# Substitutions in a minibinder against a beetle poly [ADP-ribose] polymerase

The target is a poly [ADP-ribose] polymerase from Elateroidea, possibly a single domain of it, and the binder is an 80-residue minibinder.

Target sequence: MESIIERFIPSEWTYQSGALSCHLVELDEYTQMYANLKQKVSRAFNLGVRKIARVENPYLWAQYLLRKEEYQTNGVVRELELFHDTSSHNVQSIVETNLDWRRAHRVKYGRGVSFSPSPAYANSESCRSNGTDRALIVAKVLVQNSETVATSVKLPSKGYDTTVGNCGNVYVKFYDDEFYPNYIIYYTSRRRR

Starting binder sequence: EELKELFFKFKKFTTKDIKDISFEDVLKFFFFSVMFRKEFKENGGDGDGEDNEEIKELMREFIRYLRKLLKDFKEEAKEQ

Predicted structure:
């Protein structure tokens, strides 16, 4: 039996020490996880994956697990794998302090942090300014009670933690620590003239 | 009942001065809360009684306390 921290963190982490330190660990391109993630995005857009990193942030992971435990007192909670597309400029703050609804530019289907189960959809809905250096966040997201909503909705109805829109292509979360930015897929959007 | 009394005893133990509580302590308290929830379910905790809802609220309150401890711990780390 190892330390309490080793029981706490996912077994695949390379944890060394530094209880609250955030580490981005690049995946070897020959691992099964790298192959799985690359396959998910290869159909989604005409882009080359540059690298994939795992986010090892014990503080954010602890907050996520505590939030999950809180939900489990109410009943079953689902953990979904969802995607969030962003500029590579935003990655460092996201891996250190998590995605933050207070910085959201888009408010479709709710004023919160939006995710999609479809990498292609996430890519198509992000701002199309320069698309040269992008990052796709592969997140763990907690969903207990979801509500299907129209585009103009700002907040979920009482009792719902998640709004779902566009035929299941958009999930929006409204509270802190209900998601964990697990992997970062770095890619370059090619816009040829 | 007996689970409720055990929970209160444990909660009193964890409300010491925040400066004495480490990240590893919070992890230990988290694992206790998971164990407690599982025992609660095995003892009929899924029922719709007022006592069951009170215990669920105590569990949620304890988790919120742990989340606050983590936030306070990170704030103190900024002074480093």
């Amino acid at each position: 039996m190892e330390s309490i921290i080793e029981r706490f963190i996912p077994s695949e982490w390379t944890y060394q020490s530094g209880a609250l330190s955030c580490h981005l660990v690049e995946l070897d391109e020959y691992t099964q996880m790298y192959a799985n993630l690359k396959q998910k995005v290869s159909r989604a857009f005409n882009l080359g994956v540059r690298k994939i990193a795992r986010v090892e942030n014990p503080y954010l992971w602890a907050q996520y697990l505590l939030r999950k435990e809180e939900y489990q007192t109410n009943g079953v909670v689902r953990e979904l794998e969802l995607f969030h597309d962003t500029s590579s400029h935003n990655v460092q703050s996201i891996v250190e302090t998590n995605l933050d609804w207070r910085r959201a530019h888009r408010v479709k289907y709710g004023r919160g942090v939006s995710f999609s189960p479809s990498p292609a959809y996430a890519n198509s809905e992000s701002c199309r300014s320069n698309g040269t250096d992008r990052a796709l966040i592969v997140a763990k997201v907690l969903v207990q009670n979801s509500e299907t909503v129209a585009t103009s909705v700002k907040l979920p109805s009482k009792g719902y933690d998640t709004t779902v829109g566009n035929c299941g292509n958009v999930y929006v979360k409204f509270y802190d620590d209900e998601f964990y930015p697990n992997y970062i897929i770095y890619y370059t959007s090619r816009r040829r003239r | 009942e007996e689970l409720k009394e055990l929970f209160f005893k444990f909660k009193k133990f964890t409300t010491k001065d925040i400066k004495d509580i480490s990240f590893e302590d919070v992890l230990k308290f988290f694992f206790f809360s998971v164990m407690f929830r599982k025992e609660f379910k095995e003892n009929g905790g899924d029922g719709d009684g007022e006592d069951n809802e009170e215990i669920k609220e105590l569990m949620r309150e304890f988790i919120r306390y742990l989340r606050k401890l983590l936030k306070d711990f990170k704030e103190e780390a900024k002074e480093q």

The site is mostly helical. The target's Ile4, Ile5 and Phe8, together with Tyr59, Ala62, Leu65 and Leu66, offer a largely nonpolar surface, bordered by the polar Glu69, Glu70, Gln72, Thr73 and Asn74. A loop contributes Asp177. The binder meets this site with its second and third helices.

Every structure and outcome here is computed, not measured, with each effect judged by comparing predicted complexes. Each candidate is made from, and compared with, the best design so far, called the working design.

## F30R + R67M

The binder's Phe30 rests on the target's Leu65, Leu66 and Glu69. Its Arg67 contacts the target's Gln63 and Leu66 and forms salt bridges with Glu70 and Asp177, but lies close to the target's own Arg67.

Predicted binding strength for the F30R + R67M variant is far lower than for the working design. The complex cannot be modelled reliably, so the new contacts are unknown. Placing a charge against two leucines is a plausible cause, although this candidate cannot separate the two substitutions.

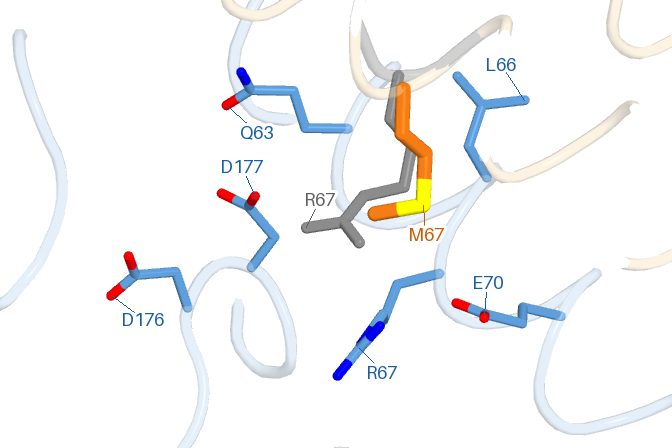
R67M near the target's Gln63, Leu66, Arg67, Glu70 and Asp177, with the old side chain gray, the new one orange and target residues blue. Here and below, any dashes link polar atoms that lie close in one sampled model; a bond that most other predictions lack is treated as absent in the text.

## L70N

The binder's Leu70, on helix 3, sits among the target's Tyr59, Ala62, Gln63 and Leu66.

L70N makes predicted binding much weaker, and no dependable arrangement of the two chains emerges. Asparagine is close to leucine in size, but its amide needs hydrogen-bond partners, which this mostly nonpolar hollow probably fails to supply.

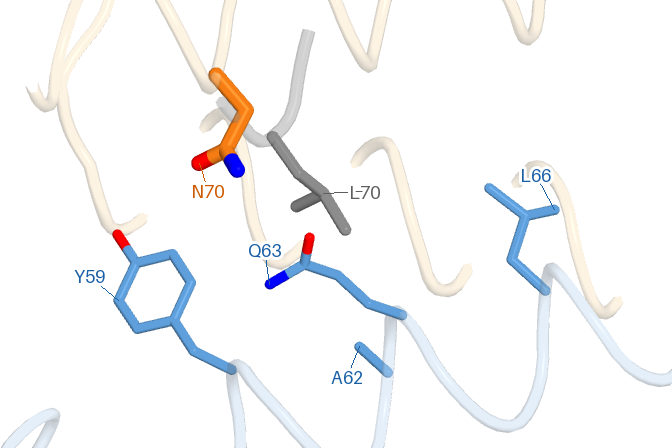
L70N with the target's Tyr59, Ala62, Gln63 and Leu66.

## F30R + L70N

This candidate replaces the binder's Phe30 and Leu70, which both touch the target's Leu66, from different helices.

For F30R + L70N, the computed verdict on binding is strongly unfavorable. The binder's placement is again uncertain. Since L70N does as much alone, the result says little about F30R.

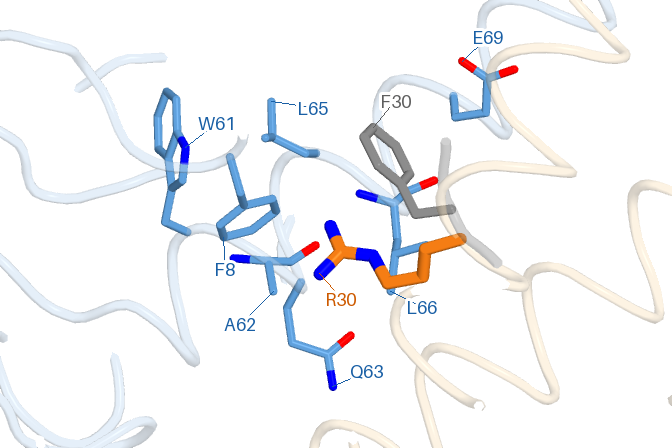
F30R, with the variant laid onto the earlier design's pose, near the target's Phe8, Leu65, Leu66 and Glu69.

## E24K + R64Y

The binder's Glu24 lies against the target's Ile4 and Ile5, while its Arg64 forms a salt bridge with the target's Glu70.

In predicted binding, the E24K + R64Y variant is severely impaired, and it yields no trustworthy model. Tyrosine cannot keep the salt bridge, and lysine reverses the charge at position 24. Either change could be responsible.

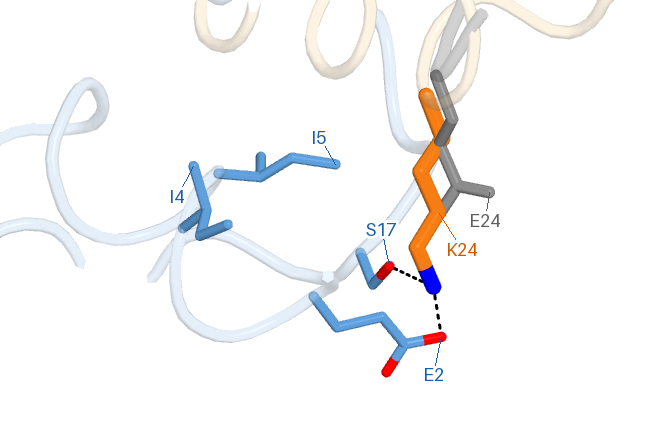
E24K with the target's Glu2, Ile4, Ile5 and Ser17.

## F31E + R60M

The binder's Phe31 covers the target's Ile4, Arg7 and Phe8. Its Arg60 touches the target's Glu70 and Thr73 and hydrogen-bonds to Thr73 and Asn74.

Next to the working design, the F31E + R60M variant is predicted to bind about equally well. Glu31 keeps Ile4, loses Phe8 and gains a salt bridge with Arg7. Met60 lies along Glu70, Thr73 and Asn74 without hydrogen bonds, and the binder's Arg37 slips off Thr73. The new ion pair may offset these losses. The working design is kept.

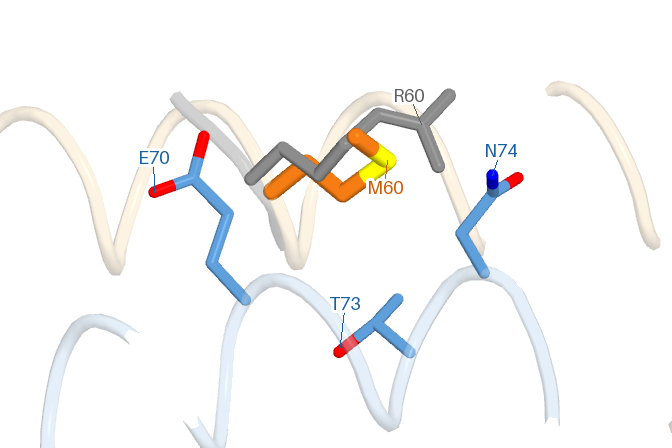
R60M with the target's Glu70, Thr73 and Asn74.

## S33K + R37N

The binder's Ser33 only grazes the target's Glu69. Its Arg37 reaches across Glu69, Gln72 and Thr73, with a salt bridge to Glu69 and a hydrogen bond to Gln72.

Applying S33K + R37N yields a much looser binder in the prediction. Lys33 takes up a salt bridge with Glu69, but the short Asn37 scarcely reaches that residue. Elsewhere, despite some new hydrogen bonds, the binder's Arg67 loses its bridge to the target's Glu70, and its Leu70 leaves the target's Leu66. Supplying the charge from another position apparently does not replace the arginine's reach, though neither substitution is tested alone.

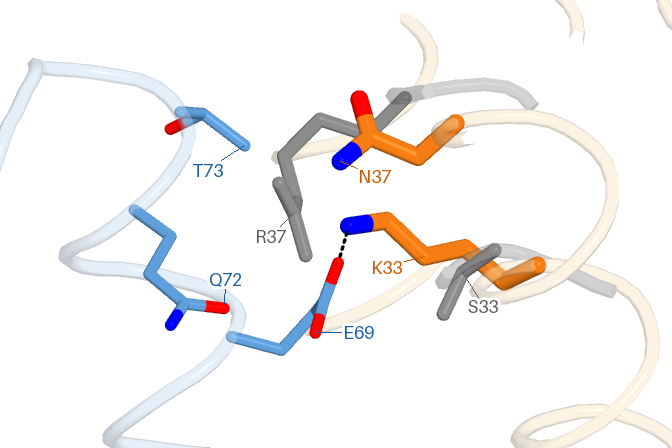
S33K + R37N with the target's Glu69, Gln72 and Thr73.

## V34E + L70Y

The binder's Val34 touches the target's Glu69, and its Leu70 fills the hollow between the target's Tyr59 and Leu66.

Binding of the V34E + L70Y variant is expected to be far weaker than that of the working design. With no reliable structure, the reasons are conjecture: Glu34 would face a like charge, and tyrosine may be too large for the space that leucine occupies.

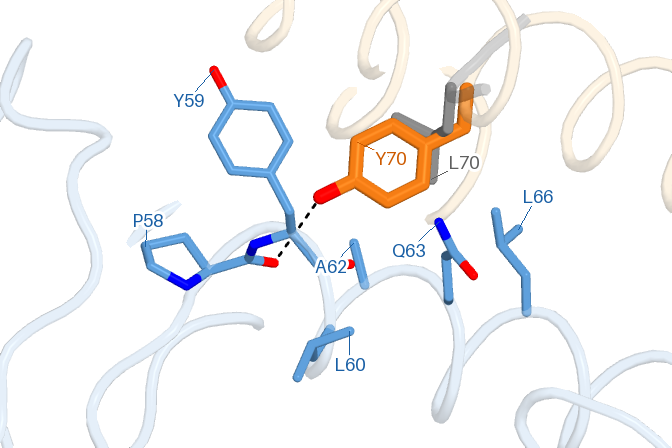
L70Y with the target's Tyr59, Ala62, Gln63 and Leu66.

## E24N + R60K

These substitutions sit at opposite ends of the site, where the binder's Glu24 meets the target's Ile4 and Ile5 and its Arg60 meets the target's Glu70, Thr73 and Asn74.

E24N + R60K makes no appreciable difference to predicted binding. Asn24 retains only Ile4, while Lys60 touches Thr73 and Asn74 and keeps the hydrogen bond to Asn74. The binder's Phe23 picks up the target's Ile5, and its Lys56 replaces Arg37 against the target's Thr73. Neighbors thus seem able to cover small losses at these edges. The working design is kept.

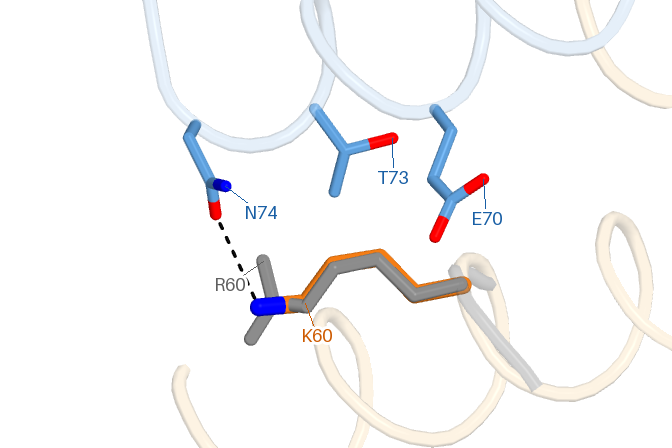
R60K with the target's Glu70, Thr73 and Asn74.

## L66N

The binder's Leu66, on helix 3, has a single partner, the target's Leu66.

The predicted verdict on L66N is strongly unfavorable, and the complex no longer takes a well-defined form. An amide probably disrupts the nonpolar cluster around the target's leucine, and it may also loosen the packing of the binder's own helices. Even a residue with little direct contact can matter greatly.

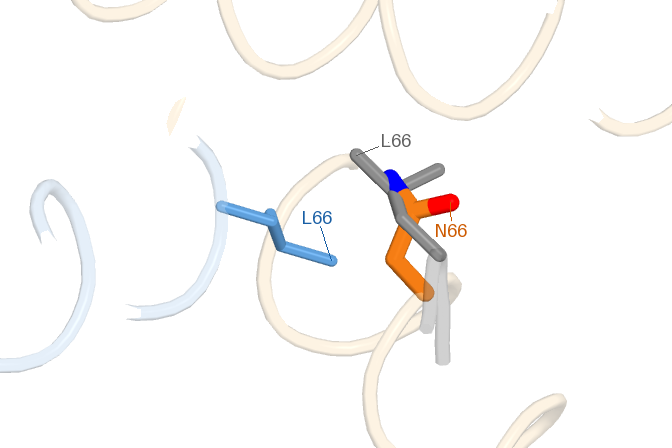
L66N with the target's Leu66.

## L70N + F73L

The binder's Leu70 contacts the target's Tyr59, Ala62, Gln63 and Leu66. Its Phe73, a helical turn away, has no consistent contact with the target.

Modelled binding of the L70N + F73L variant is badly impaired, with no credible placement of the binder. F73L does not rescue L70N, and its own effect remains unknown.

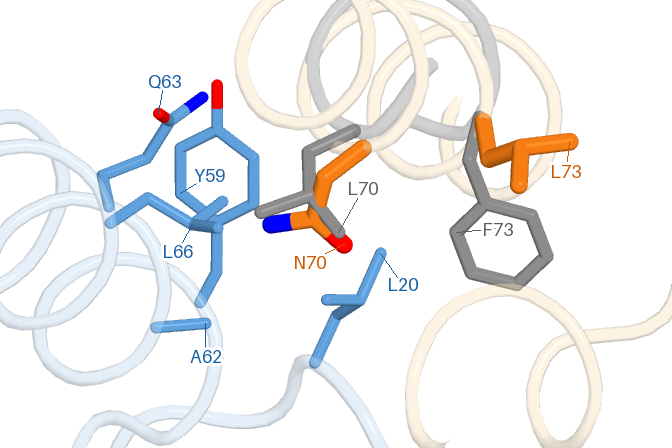
L70N + F73L, laid onto the earlier design's pose, with the target's Leu20, Tyr59, Ala62, Gln63 and Leu66.

## F29Q + K74H

The binder's Phe29, on helix 2, makes no lasting contact with the target. Its Lys74, on helix 3, lies against the target's Tyr59.

Compared with the working design, the F29Q + K74H variant is predicted to bind better. Gln29 stays out of the interface and His74 still touches Tyr59, so the contacts do not explain the gain. An imidazole ring may suit the tyrosine better than a flexible lysine does, or Gln29 may act through the binder's fold. Both substitutions are carried forward in the new working design.

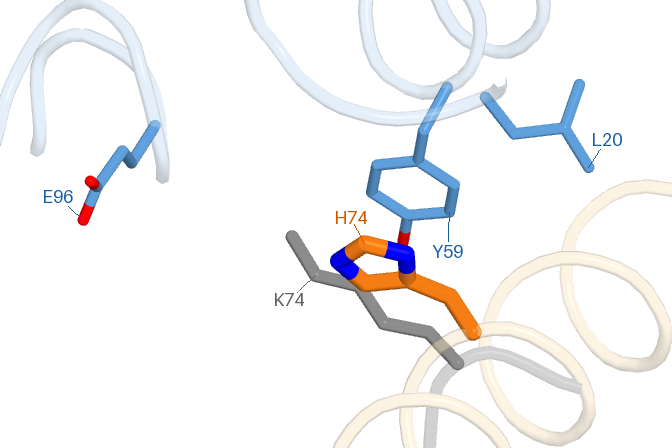
K74H with the target's Leu20, Tyr59 and Glu96.

## I63F

The binder's Ile63, on helix 3, nestles against the target's Leu66, Glu69 and Glu70.

I63F yields a looser binder in the model. Phe63 keeps both glutamates and trades Leu66 for Thr73. The binder's Arg37 no longer packs against the target's Glu69, and its Phe23 loses the target's Phe8. The bulky ring probably disturbs how the helices sit.

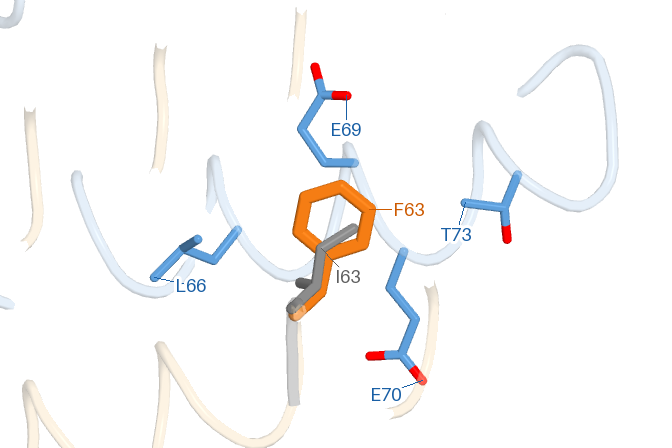
I63F with the target's Leu66, Glu69, Glu70 and Thr73.

## V34F

The binder's Val34 presents a small, branched side chain to the target's Glu69.

Computed binding strength for the V34F variant is far below that of the working design. Although larger, Phe34 makes only glancing contact with Glu69. The binder's Glu24 and Leu27 lose the target's Ile4, and its Phe23 loses the target's Ala62, while its Phe30 and Phe73 gain the target's Phe8 and Leu20, respectively. Such scattered changes suggest that the ring does not fit and shifts the whole binder.

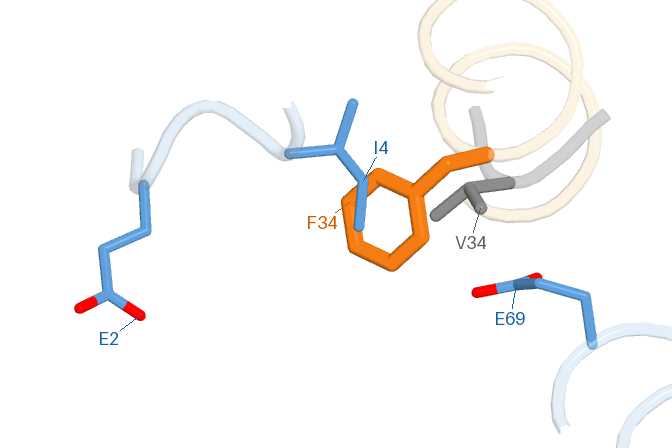
V34F with the target's Glu2, Ile4 and Glu69.

## R37M + R60A

The binder's Arg37 and Arg60 together engage the target's polar border, including Glu69, Gln72, Thr73 and Asn74.

R37M + R60A is expected to make binding much weaker, and it gives no reliable complex. Neither new side chain can form the arginines' polar bonds. Methionine and lysine are tolerated at position 60 in other pairs, which casts suspicion on the loss of Arg37, but alanine may also be too short.

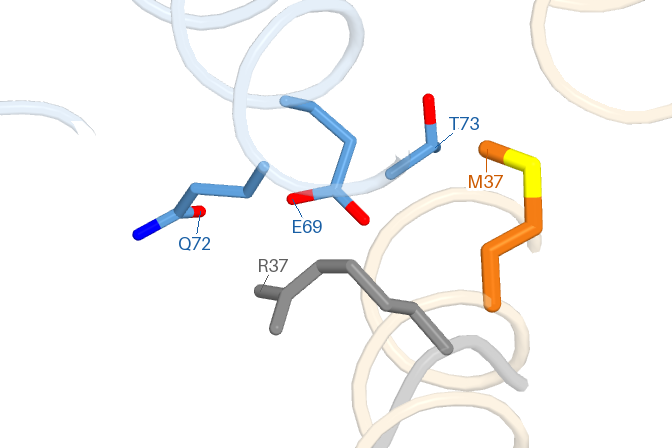
R37M, with the variant laid onto the earlier design's pose, beside the target's Glu69, Gln72 and Thr73.

## I63L

This substitution replaces the binder's Ile63, which touches the target's Leu66, Glu69 and Glu70, with its isomer.

For I63L, the predicted effect on binding is about neutral. Leu63 keeps the glutamates and loses Leu66. Phe63 also loses that contact, so its penalty more likely comes from size and shape. The working design retains Ile63.

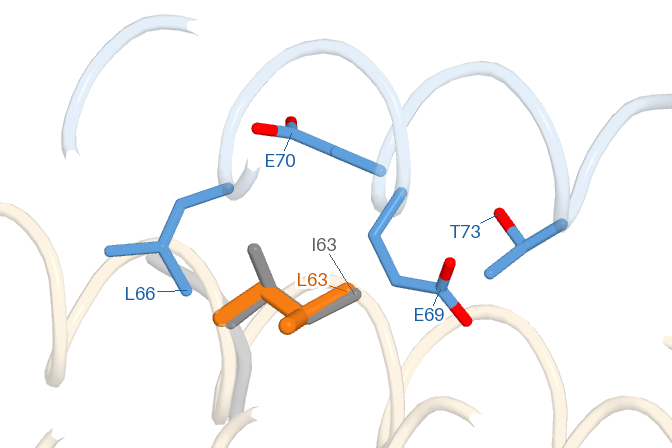
I63L with the target's Leu66, Glu69, Glu70 and Thr73.

## R67M

In the working design, the binder's Arg67 hydrogen-bonds to the target's Gln63, touches the target's Leu66 and forms a salt bridge with Asp177. It also presses against the target's positively charged Arg67.

Predicted binding of the R67M variant is improved. Met67 contacts the target's Gln63, Leu66, Arg67 and Asp177. The binder's Lys71 takes over the salt bridge to Asp177, and its Phe23 and Phe73 gain the target's Tyr59. Methionine probably preserves the packing while removing the repulsion. This result also points to F30R as the harmful half of F30R + R67M, although the backgrounds differ. R67M is carried forward.

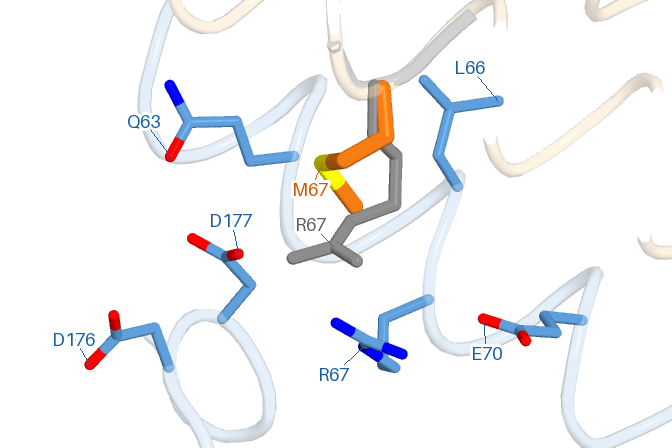
R67M with the target's Gln63, Leu66, Arg67, Glu70 and Asp177.

## The final design and what the target wants

The best design carries F29Q + R67M + K74H. It is predicted to bind far better than the starting design, and its interface is modelled with confidence. Here the binder's His74 touches the target's Tyr59 and Leu60 and hydrogen-bonds to Gln63 and the backbone of Glu96.

Final binder sequence: EELKELFFKFKKFTTKDIKDISFEDVLKQFFFSVMFRKEFKENGGDGDGEDNEEIKELMREFIRYLMKLLKDFHEEAKEQ

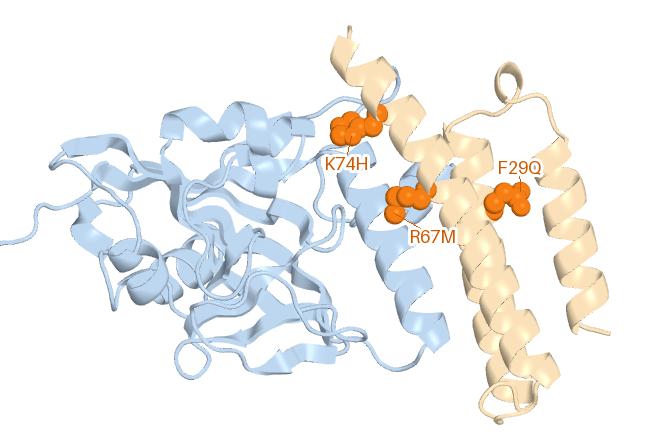
The final complex, with the target pale blue, the binder pale orange and the side chains that differ from the start as orange spheres.

The predictions favor a nonpolar center built around the target's Leu66. The binder's Leu66 and Leu70 carry this center, and Phe30 probably does too. Its Phe23 and Leu27 extend the packing toward the target's Ile4, Ile5 and Phe8, though neither is varied here. Binder position 67 prefers uncharged methionine to arginine, with Lys71 left to pair with the target's Asp177. Histidine at 74 and glutamine at 29 are favored as a pair.

Along the polar border, the predictions favor a compact side chain such as valine at binder position 34 and isoleucine or leucine at 63. Arg37 appears worth keeping for the target's Glu69 and Gln72, as, less certainly, does Arg64 for Glu70. Positions 24, 31 and 60 accept some changes without predicted gain. The predictions argue against polar residues in the nonpolar center, aromatic rings at 34 or 63, and a positive charge beside the target's Arg67.